A minibinder for a bacterial S4 domain protein

A lone tryptophan stands out in the site we are looking at, among arginines, lysines and a scattering of small side chains. It belongs to our target, a bacterial RNA-binding S4 domain-containing protein, and facing it is a helical minibinder of 82 residues. All the structures here are models, so every effect on binding is a prediction rather than a measurement.

The target sequence is: MESTRVDRWLWAVRLTKTRSDAAAACKGGHVRVNDRPAKAATSVSPGDEVRARVGDKTKVVEVVRVIQKRVGAADAATCFIDRTPAPPPEAAIPVARRDRGAGRPTKRERRVLDKFRTGQL

The starting binder is: HMSIDKALEILLEVLISELRAAKSAEEMLKAYRDAVEAILEDAEKRGDLSRSFRRKVRRGLRRARRIFRRELRRFLRRLRRQ

Each candidate makes one substitution in the binder and is compared with the reference, the best design so far. At first, that is the starting binder.

We begin with Glu37Tyr, a large predicted loss. Glu37, on the binder's second helix, forms a salt bridge with target Arg8. Tyrosine puts a neutral ring in place of that charge, and the binder can no longer be placed reliably. Either the missing charge or the added bulk could be responsible.

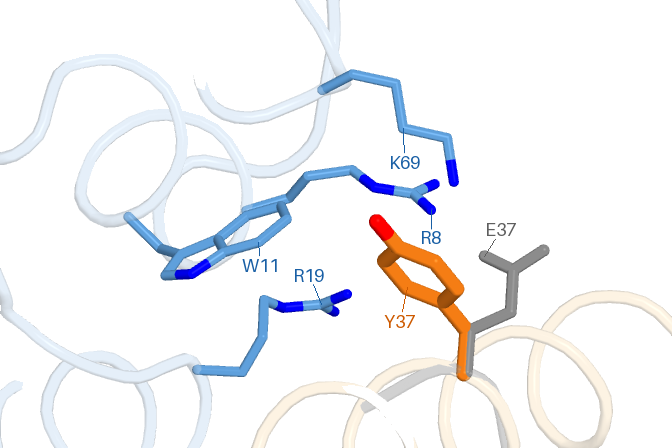
Glu37Tyr near target Arg8, Trp11, Arg19 and Lys69, with the old side chain gray, the new one orange and target residues blue. The close-ups each come from a single predicted structure, whose polar contacts are dashed; a bond that most other predictions lack is treated as absent in the text.

With Glu13Tyr, the modelled interaction gets much weaker. Glu13, on the binder's first helix, lies against target Lys27 and pairs with its charge. No dependable complex emerges with tyrosine, which might offer packing but cannot supply the salt bridge.

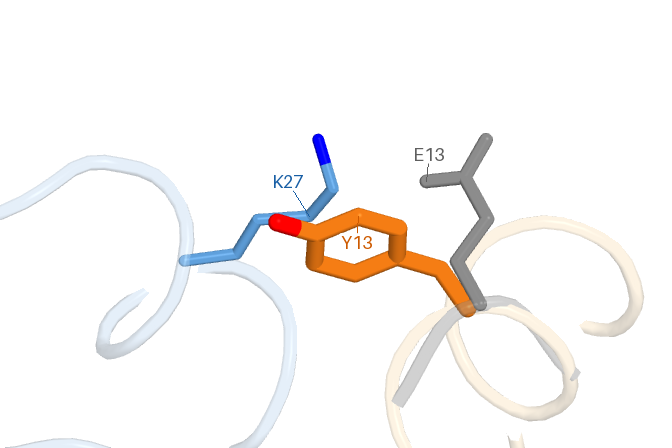
Glu13Tyr beside target Lys27.

Asp34Gly is predicted to be strongly deleterious. From the second helix, Asp34 rests on target Arg5 and forms salt bridges with Arg5, Arg8 and Arg19, despite the like charge of target Asp7 nearby. Glycine leaves the binder's position uncertain, probably because it gives this arginine cluster nothing to pair with, and it may also loosen the helix.

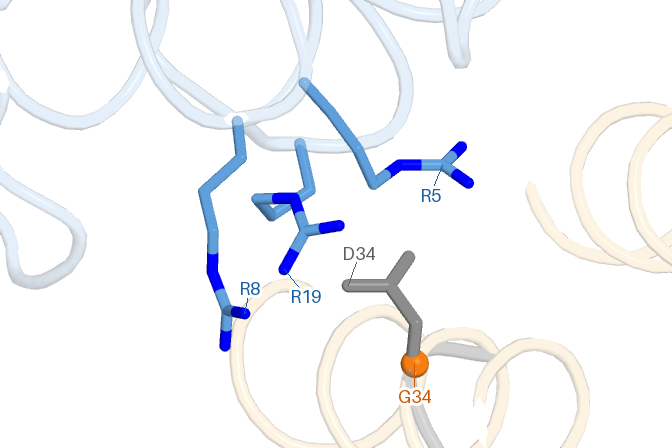
Asp34Gly with target Arg5, Arg8 and Arg19.

Asp42Arg brings a large predicted loss. Further along the second helix, Asp42 hydrogen-bonds to target Thr18 and Ser20, including the serine's backbone. Arginine is long, positive and a hydrogen-bond donor, so it seems a poor stand-in for a compact acceptor. The model finds no convincing arrangement for it.

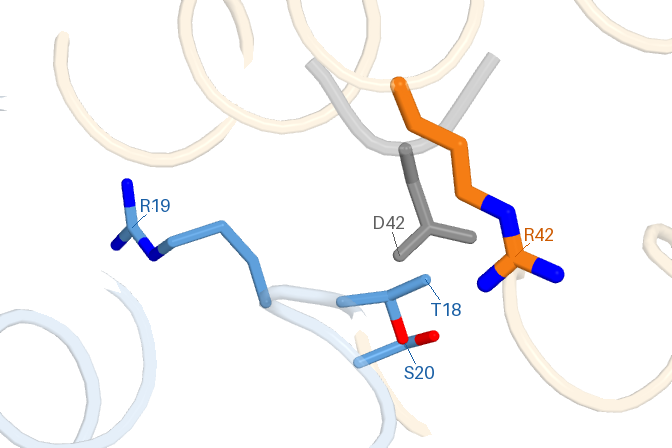
Asp42Arg facing target Thr18, Arg19 and Ser20.

Leu11Pro makes the modelled interaction far weaker. The binder's Leu11 sits against target Ser20, whereas the proline variant has no well-defined docking. Proline lacks the backbone hydrogen that a helix relies on, so the damage may extend to the shape of the first helix.

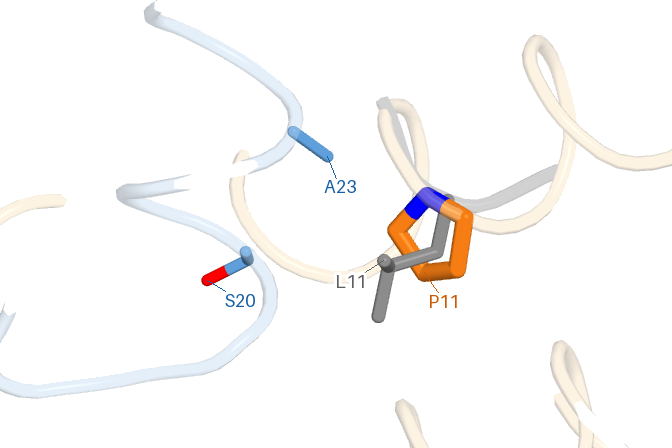
Leu11Pro near target Ser20 and Ala23.

Glu18Val gives a large predicted loss. Glu18 reaches from the first helix to make a salt bridge with target Arg5. Valine is short and uncharged, and the absence of that bridge plausibly explains why the complex becomes uncertain.

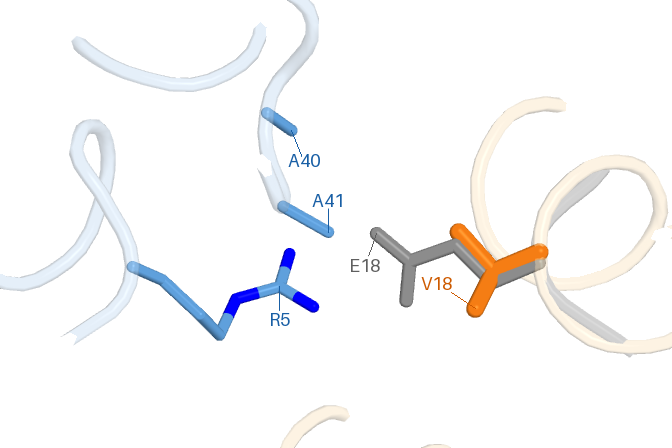
Glu18Val with target Arg5, Ala40 and Ala41.

Ser17Asp gives a large predicted gain. Ser17, on the first helix, has no lasting contact with the target, but aspartate forms a salt bridge with target Lys27, and the binder shifts on the site. That lysine already pairs with the binder's Glu13, one helical turn away. Flanking it with acids likely anchors the helix better, though the shift may contribute too. This candidate becomes the reference.

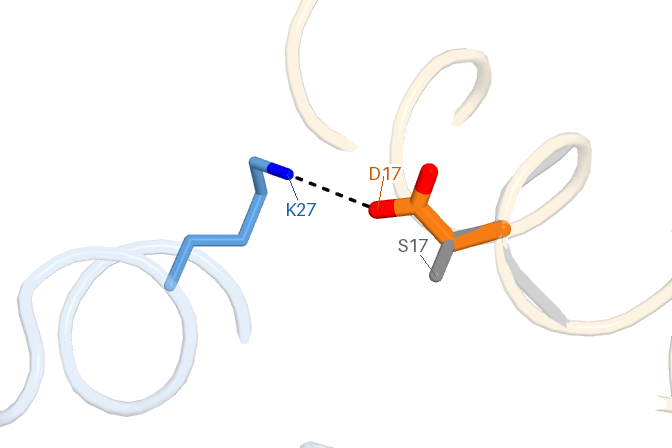
Ser17Asp beside target Lys27.

Ala7Met is predicted to be highly deleterious. Ala7, early in the first helix, only grazes target Ser20, and with methionine the binder finds no reliable seat. A light contact need not mean spare room: the longer side chain may hold the surfaces apart.

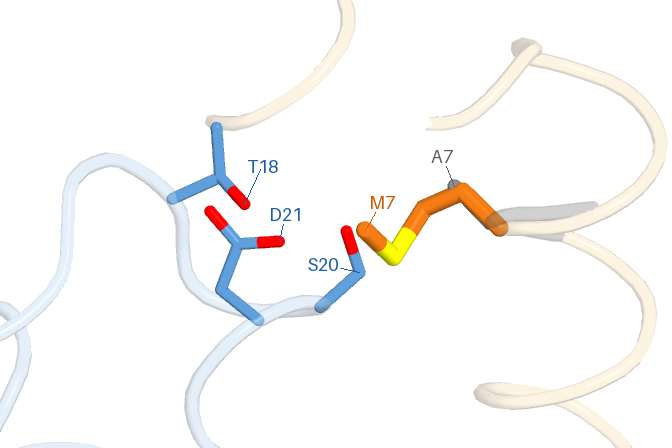
Ala7Met near target Thr18, Ser20 and Asp21.

With Leu79Ala, the modelled interaction gets stronger. This position is on the binder's third helix, where neither leucine nor alanine consistently touches the target, so the contacts do not explain the result. The reference now carries Ser17Asp/Leu79Ala.

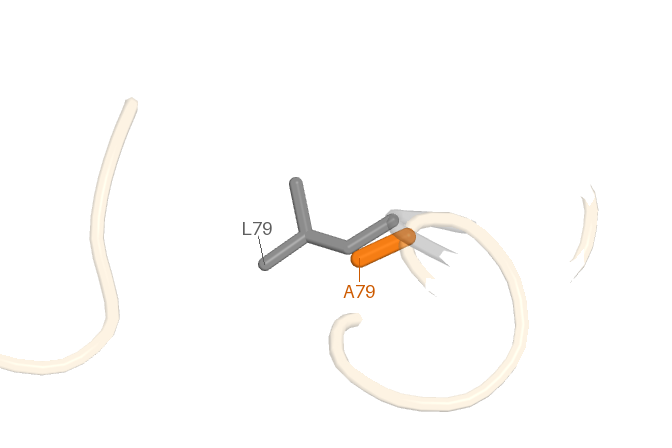
Leu79Ala, with no target residue close enough to be drawn.

Glu18Lys produces a large predicted loss. In the current reference, Glu18 pairs with target Arg5 and also leans on target Ala41. Lysine reverses the charge, presumably turning attraction into repulsion, and no trustworthy complex results.

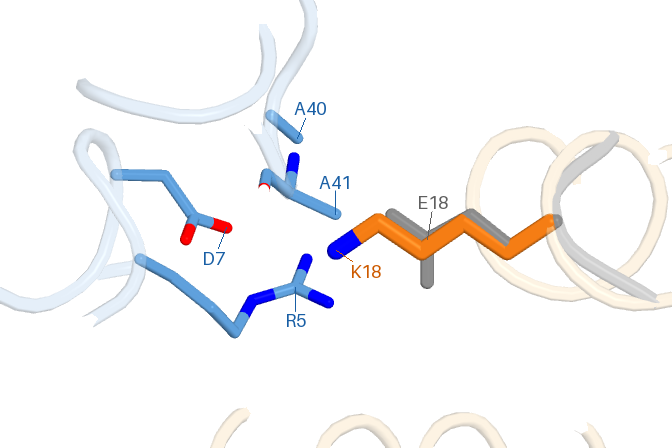
Glu18Lys among target Arg5, Asp7, Ala40 and Ala41.

Ile10Leu weakens the modelled interaction. On the first helix, Ile10 covers target Ala23 and Ala24, while leucine keeps only the contact with Ala24. These side chains are the same size but branch at different points, which suggests that shape matters against this small nonpolar patch.

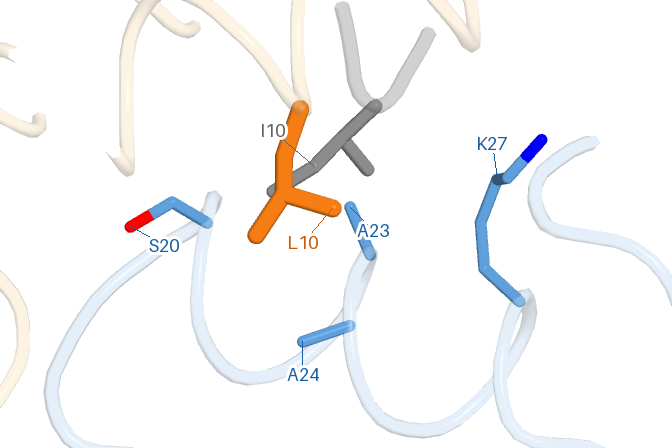
Ile10Leu against target Ser20, Ala23, Ala24 and Lys27.

Met2Val is predicted to be strongly deleterious. Met2, in the loop at the binder's amino terminus, nestles against target Ser20, which the shorter valine hardly reaches. The binder's His1 picks up a contact with target Lys17, but that apparently cannot make up for methionine's reach.

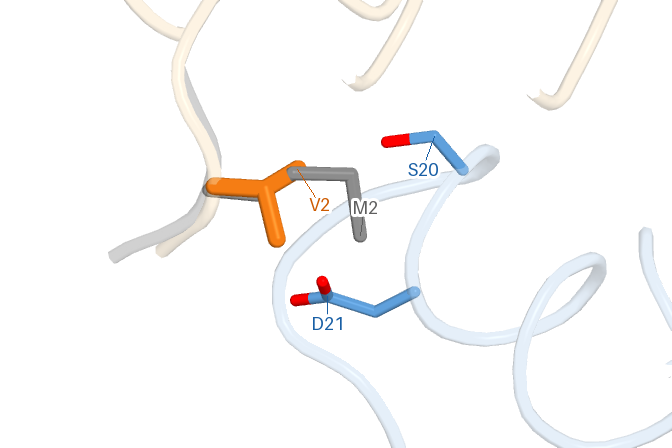
Met2Val near target Ser20 and Asp21.

For Asp42Asn, the predicted loss is large. Asp42 now fits against target Thr18 and Ser20, with hydrogen bonds to Ser20 and to the backbone of Arg19 and Ser20. Asparagine has nearly the same shape, yet the binder's placement becomes unreliable. Taken with the arginine result, this points to the carboxylate itself, a strong acceptor for backbone amides and hydroxyl groups.

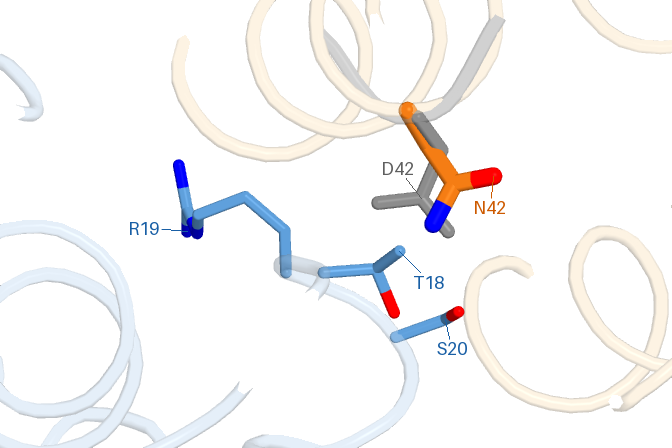
Asp42Asn facing target Thr18, Arg19 and Ser20.

Glu18Ile leaves the modelled interaction much weaker. Isoleucine could in principle take over glutamate's contact with target Ala41, but not its salt bridge with target Arg5, and no clear binding mode appears. Valine, lysine and isoleucine all lack the negative charge, which is the simplest explanation for their shared outcome.

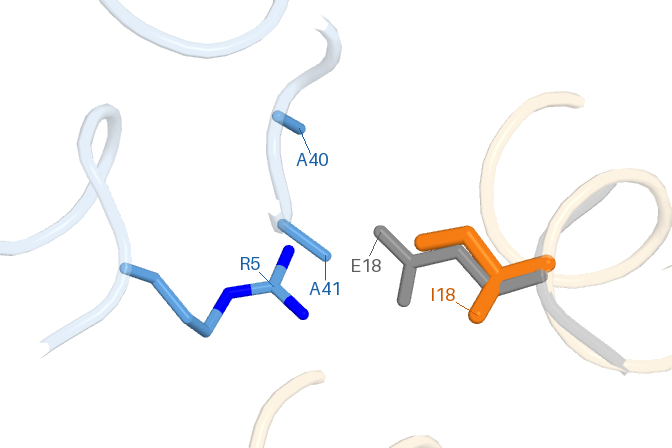
Glu18Ile with target Arg5, Ala40 and Ala41.

Leu11Phe comes out as a large predicted loss. Where leucine meets only target Ser20, the ring spreads across Arg19, Ser20 and Ala23. But the binder shifts, and its Asp42 loses its packing against target Thr18 and Ser20 as well as its hydrogen bond to the Arg19 backbone. The broader contact seems to come at the expense of more valuable ones on the neighboring helix.

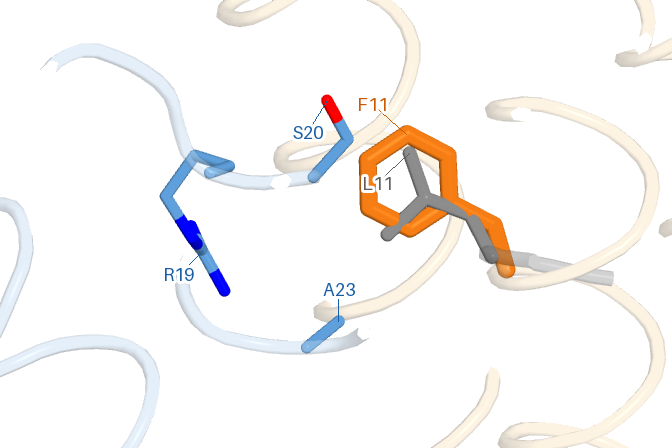
Leu11Phe against target Arg19, Ser20 and Ala23.

With Ile10Gly, the modelled interaction gets far weaker. Glycine removes the side chain that covers target Ala23 and Ala24, and the docking becomes uncertain. Leucine keeps part of that cover and costs less, which fits a need for nonpolar packing here, although glycine may also destabilize the helix.

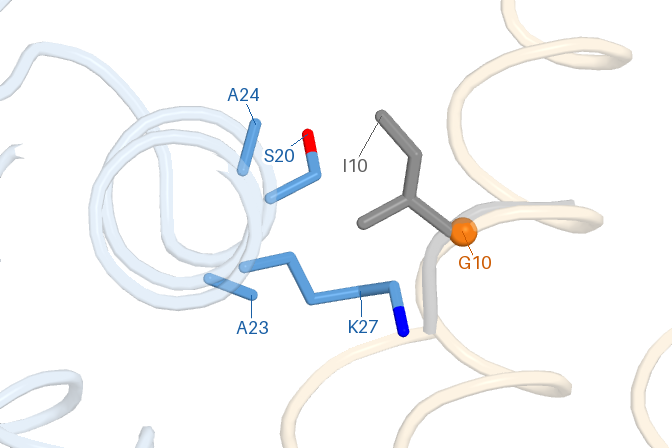
Ile10Gly near target Ser20, Ala23, Ala24 and Lys27.

Ala7Tyr is predicted to be severely deleterious. A bulky ring replaces the methyl group that brushes target Ser20, and the model cannot place the binder with confidence. As with methionine, crowding is the likely cause.

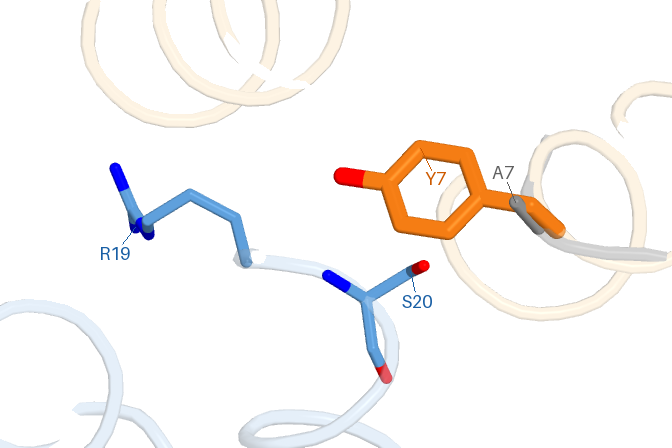
Ala7Tyr beside target Arg19 and Ser20.

Lys45Asp is predicted to be beneficial. Lys45, on the second helix, rests on target Thr18 but holds a positive charge close to target Arg70. Aspartate gives up that packing, removes the like-charge pairing and hydrogen-bonds to target Trp11, the tryptophan we started with. The binder's Glu41 also gains a salt bridge with target Lys69, and its Asp42 a hydrogen bond to target Thr18. Relief of repulsion and the new polar contacts probably both help, and the substitution joins the reference.

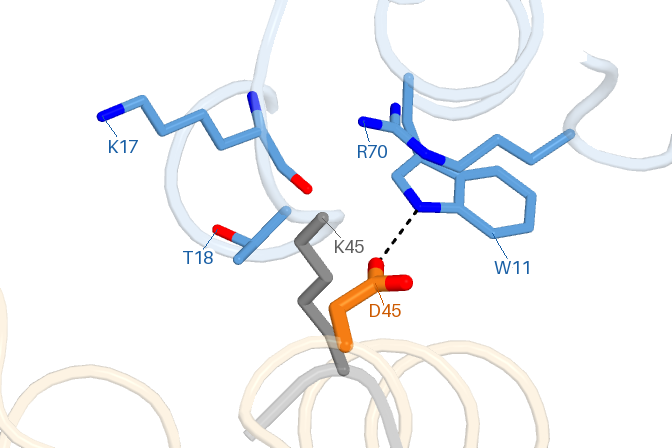
Lys45Asp among target Trp11, Lys17, Thr18 and Arg70.

Glu37Asp is predicted to be about neutral. The shorter acid keeps the salt bridge with target Arg8, although the binder's Asp42 loses its hydrogen bond to the backbone of target Arg19. Set beside the tyrosine result, this suggests that charge matters more here than exact length. The reference keeps Glu37.

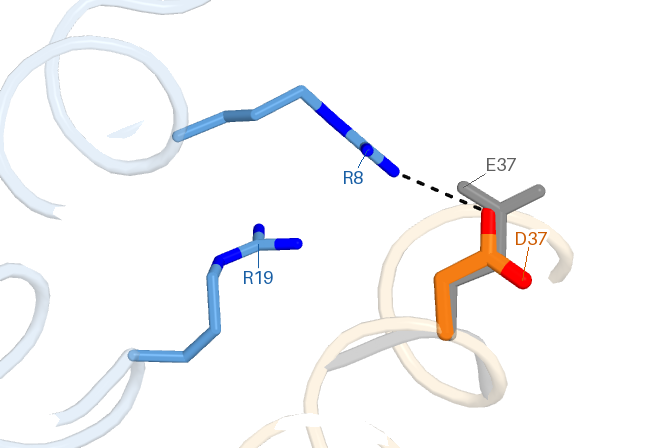
Glu37Asp with target Arg8 and Arg19.

The best design of the series is therefore Ser17Asp/Lys45Asp/Leu79Ala, with a confidently modelled interface and a large predicted gain over the starting binder.

Its sequence is: HMSIDKALEILLEVLIDELRAAKSAEEMLKAYRDAVEAILEDAEDRGDLSRSFRRKVRRGLRRARRIFRRELRRFLRRARRQ

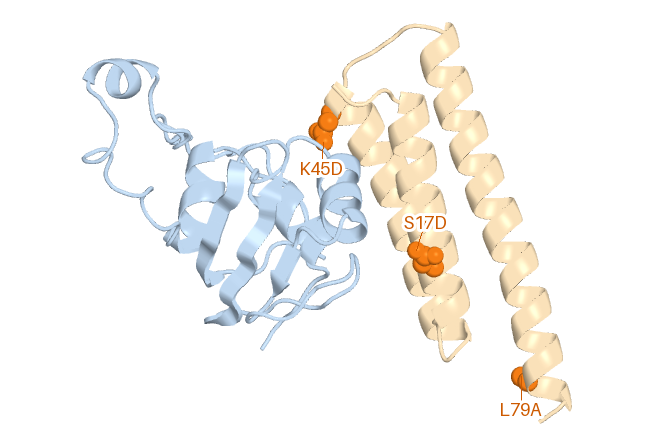
The whole final complex, with the target pale blue, the binder pale orange and the side chains of Ser17Asp/Lys45Asp/Leu79Ala as orange spheres.

So what does this target want from a binder? Above all, the predictions favor acidic side chains along the first two helices. On the first, Glu13 and Asp17 share target Lys27, and Glu18 meets target Arg5. On the second, Asp34, Glu37 and Glu41 engage the target's cluster of Arg5, Arg8 and Arg19, with Glu41 also reaching target Lys69 and Trp11. Either acid serves at position 37. Aspartate is favored at 42, against the target's Thr18 to Ser20 stretch, and at 45, beside its Trp11.

Around those charges, the models favor nonpolar side chains that fit closely: Ile10 over target Ala23 and Ala24, and a long Met2, a medium Leu11 and a small Ala7 around target Ser20. The binder's Val14 and Ala38 add packing, though like Glu41 they are not varied here, and Ala79 is preferred for reasons the interface does not reveal. The predictions argue against removing or reversing the acidic charges, placing a positive charge near target Arg70, adding bulk at binder positions 7 or 11, shortening Met2, and putting glycine or proline at helical contact positions.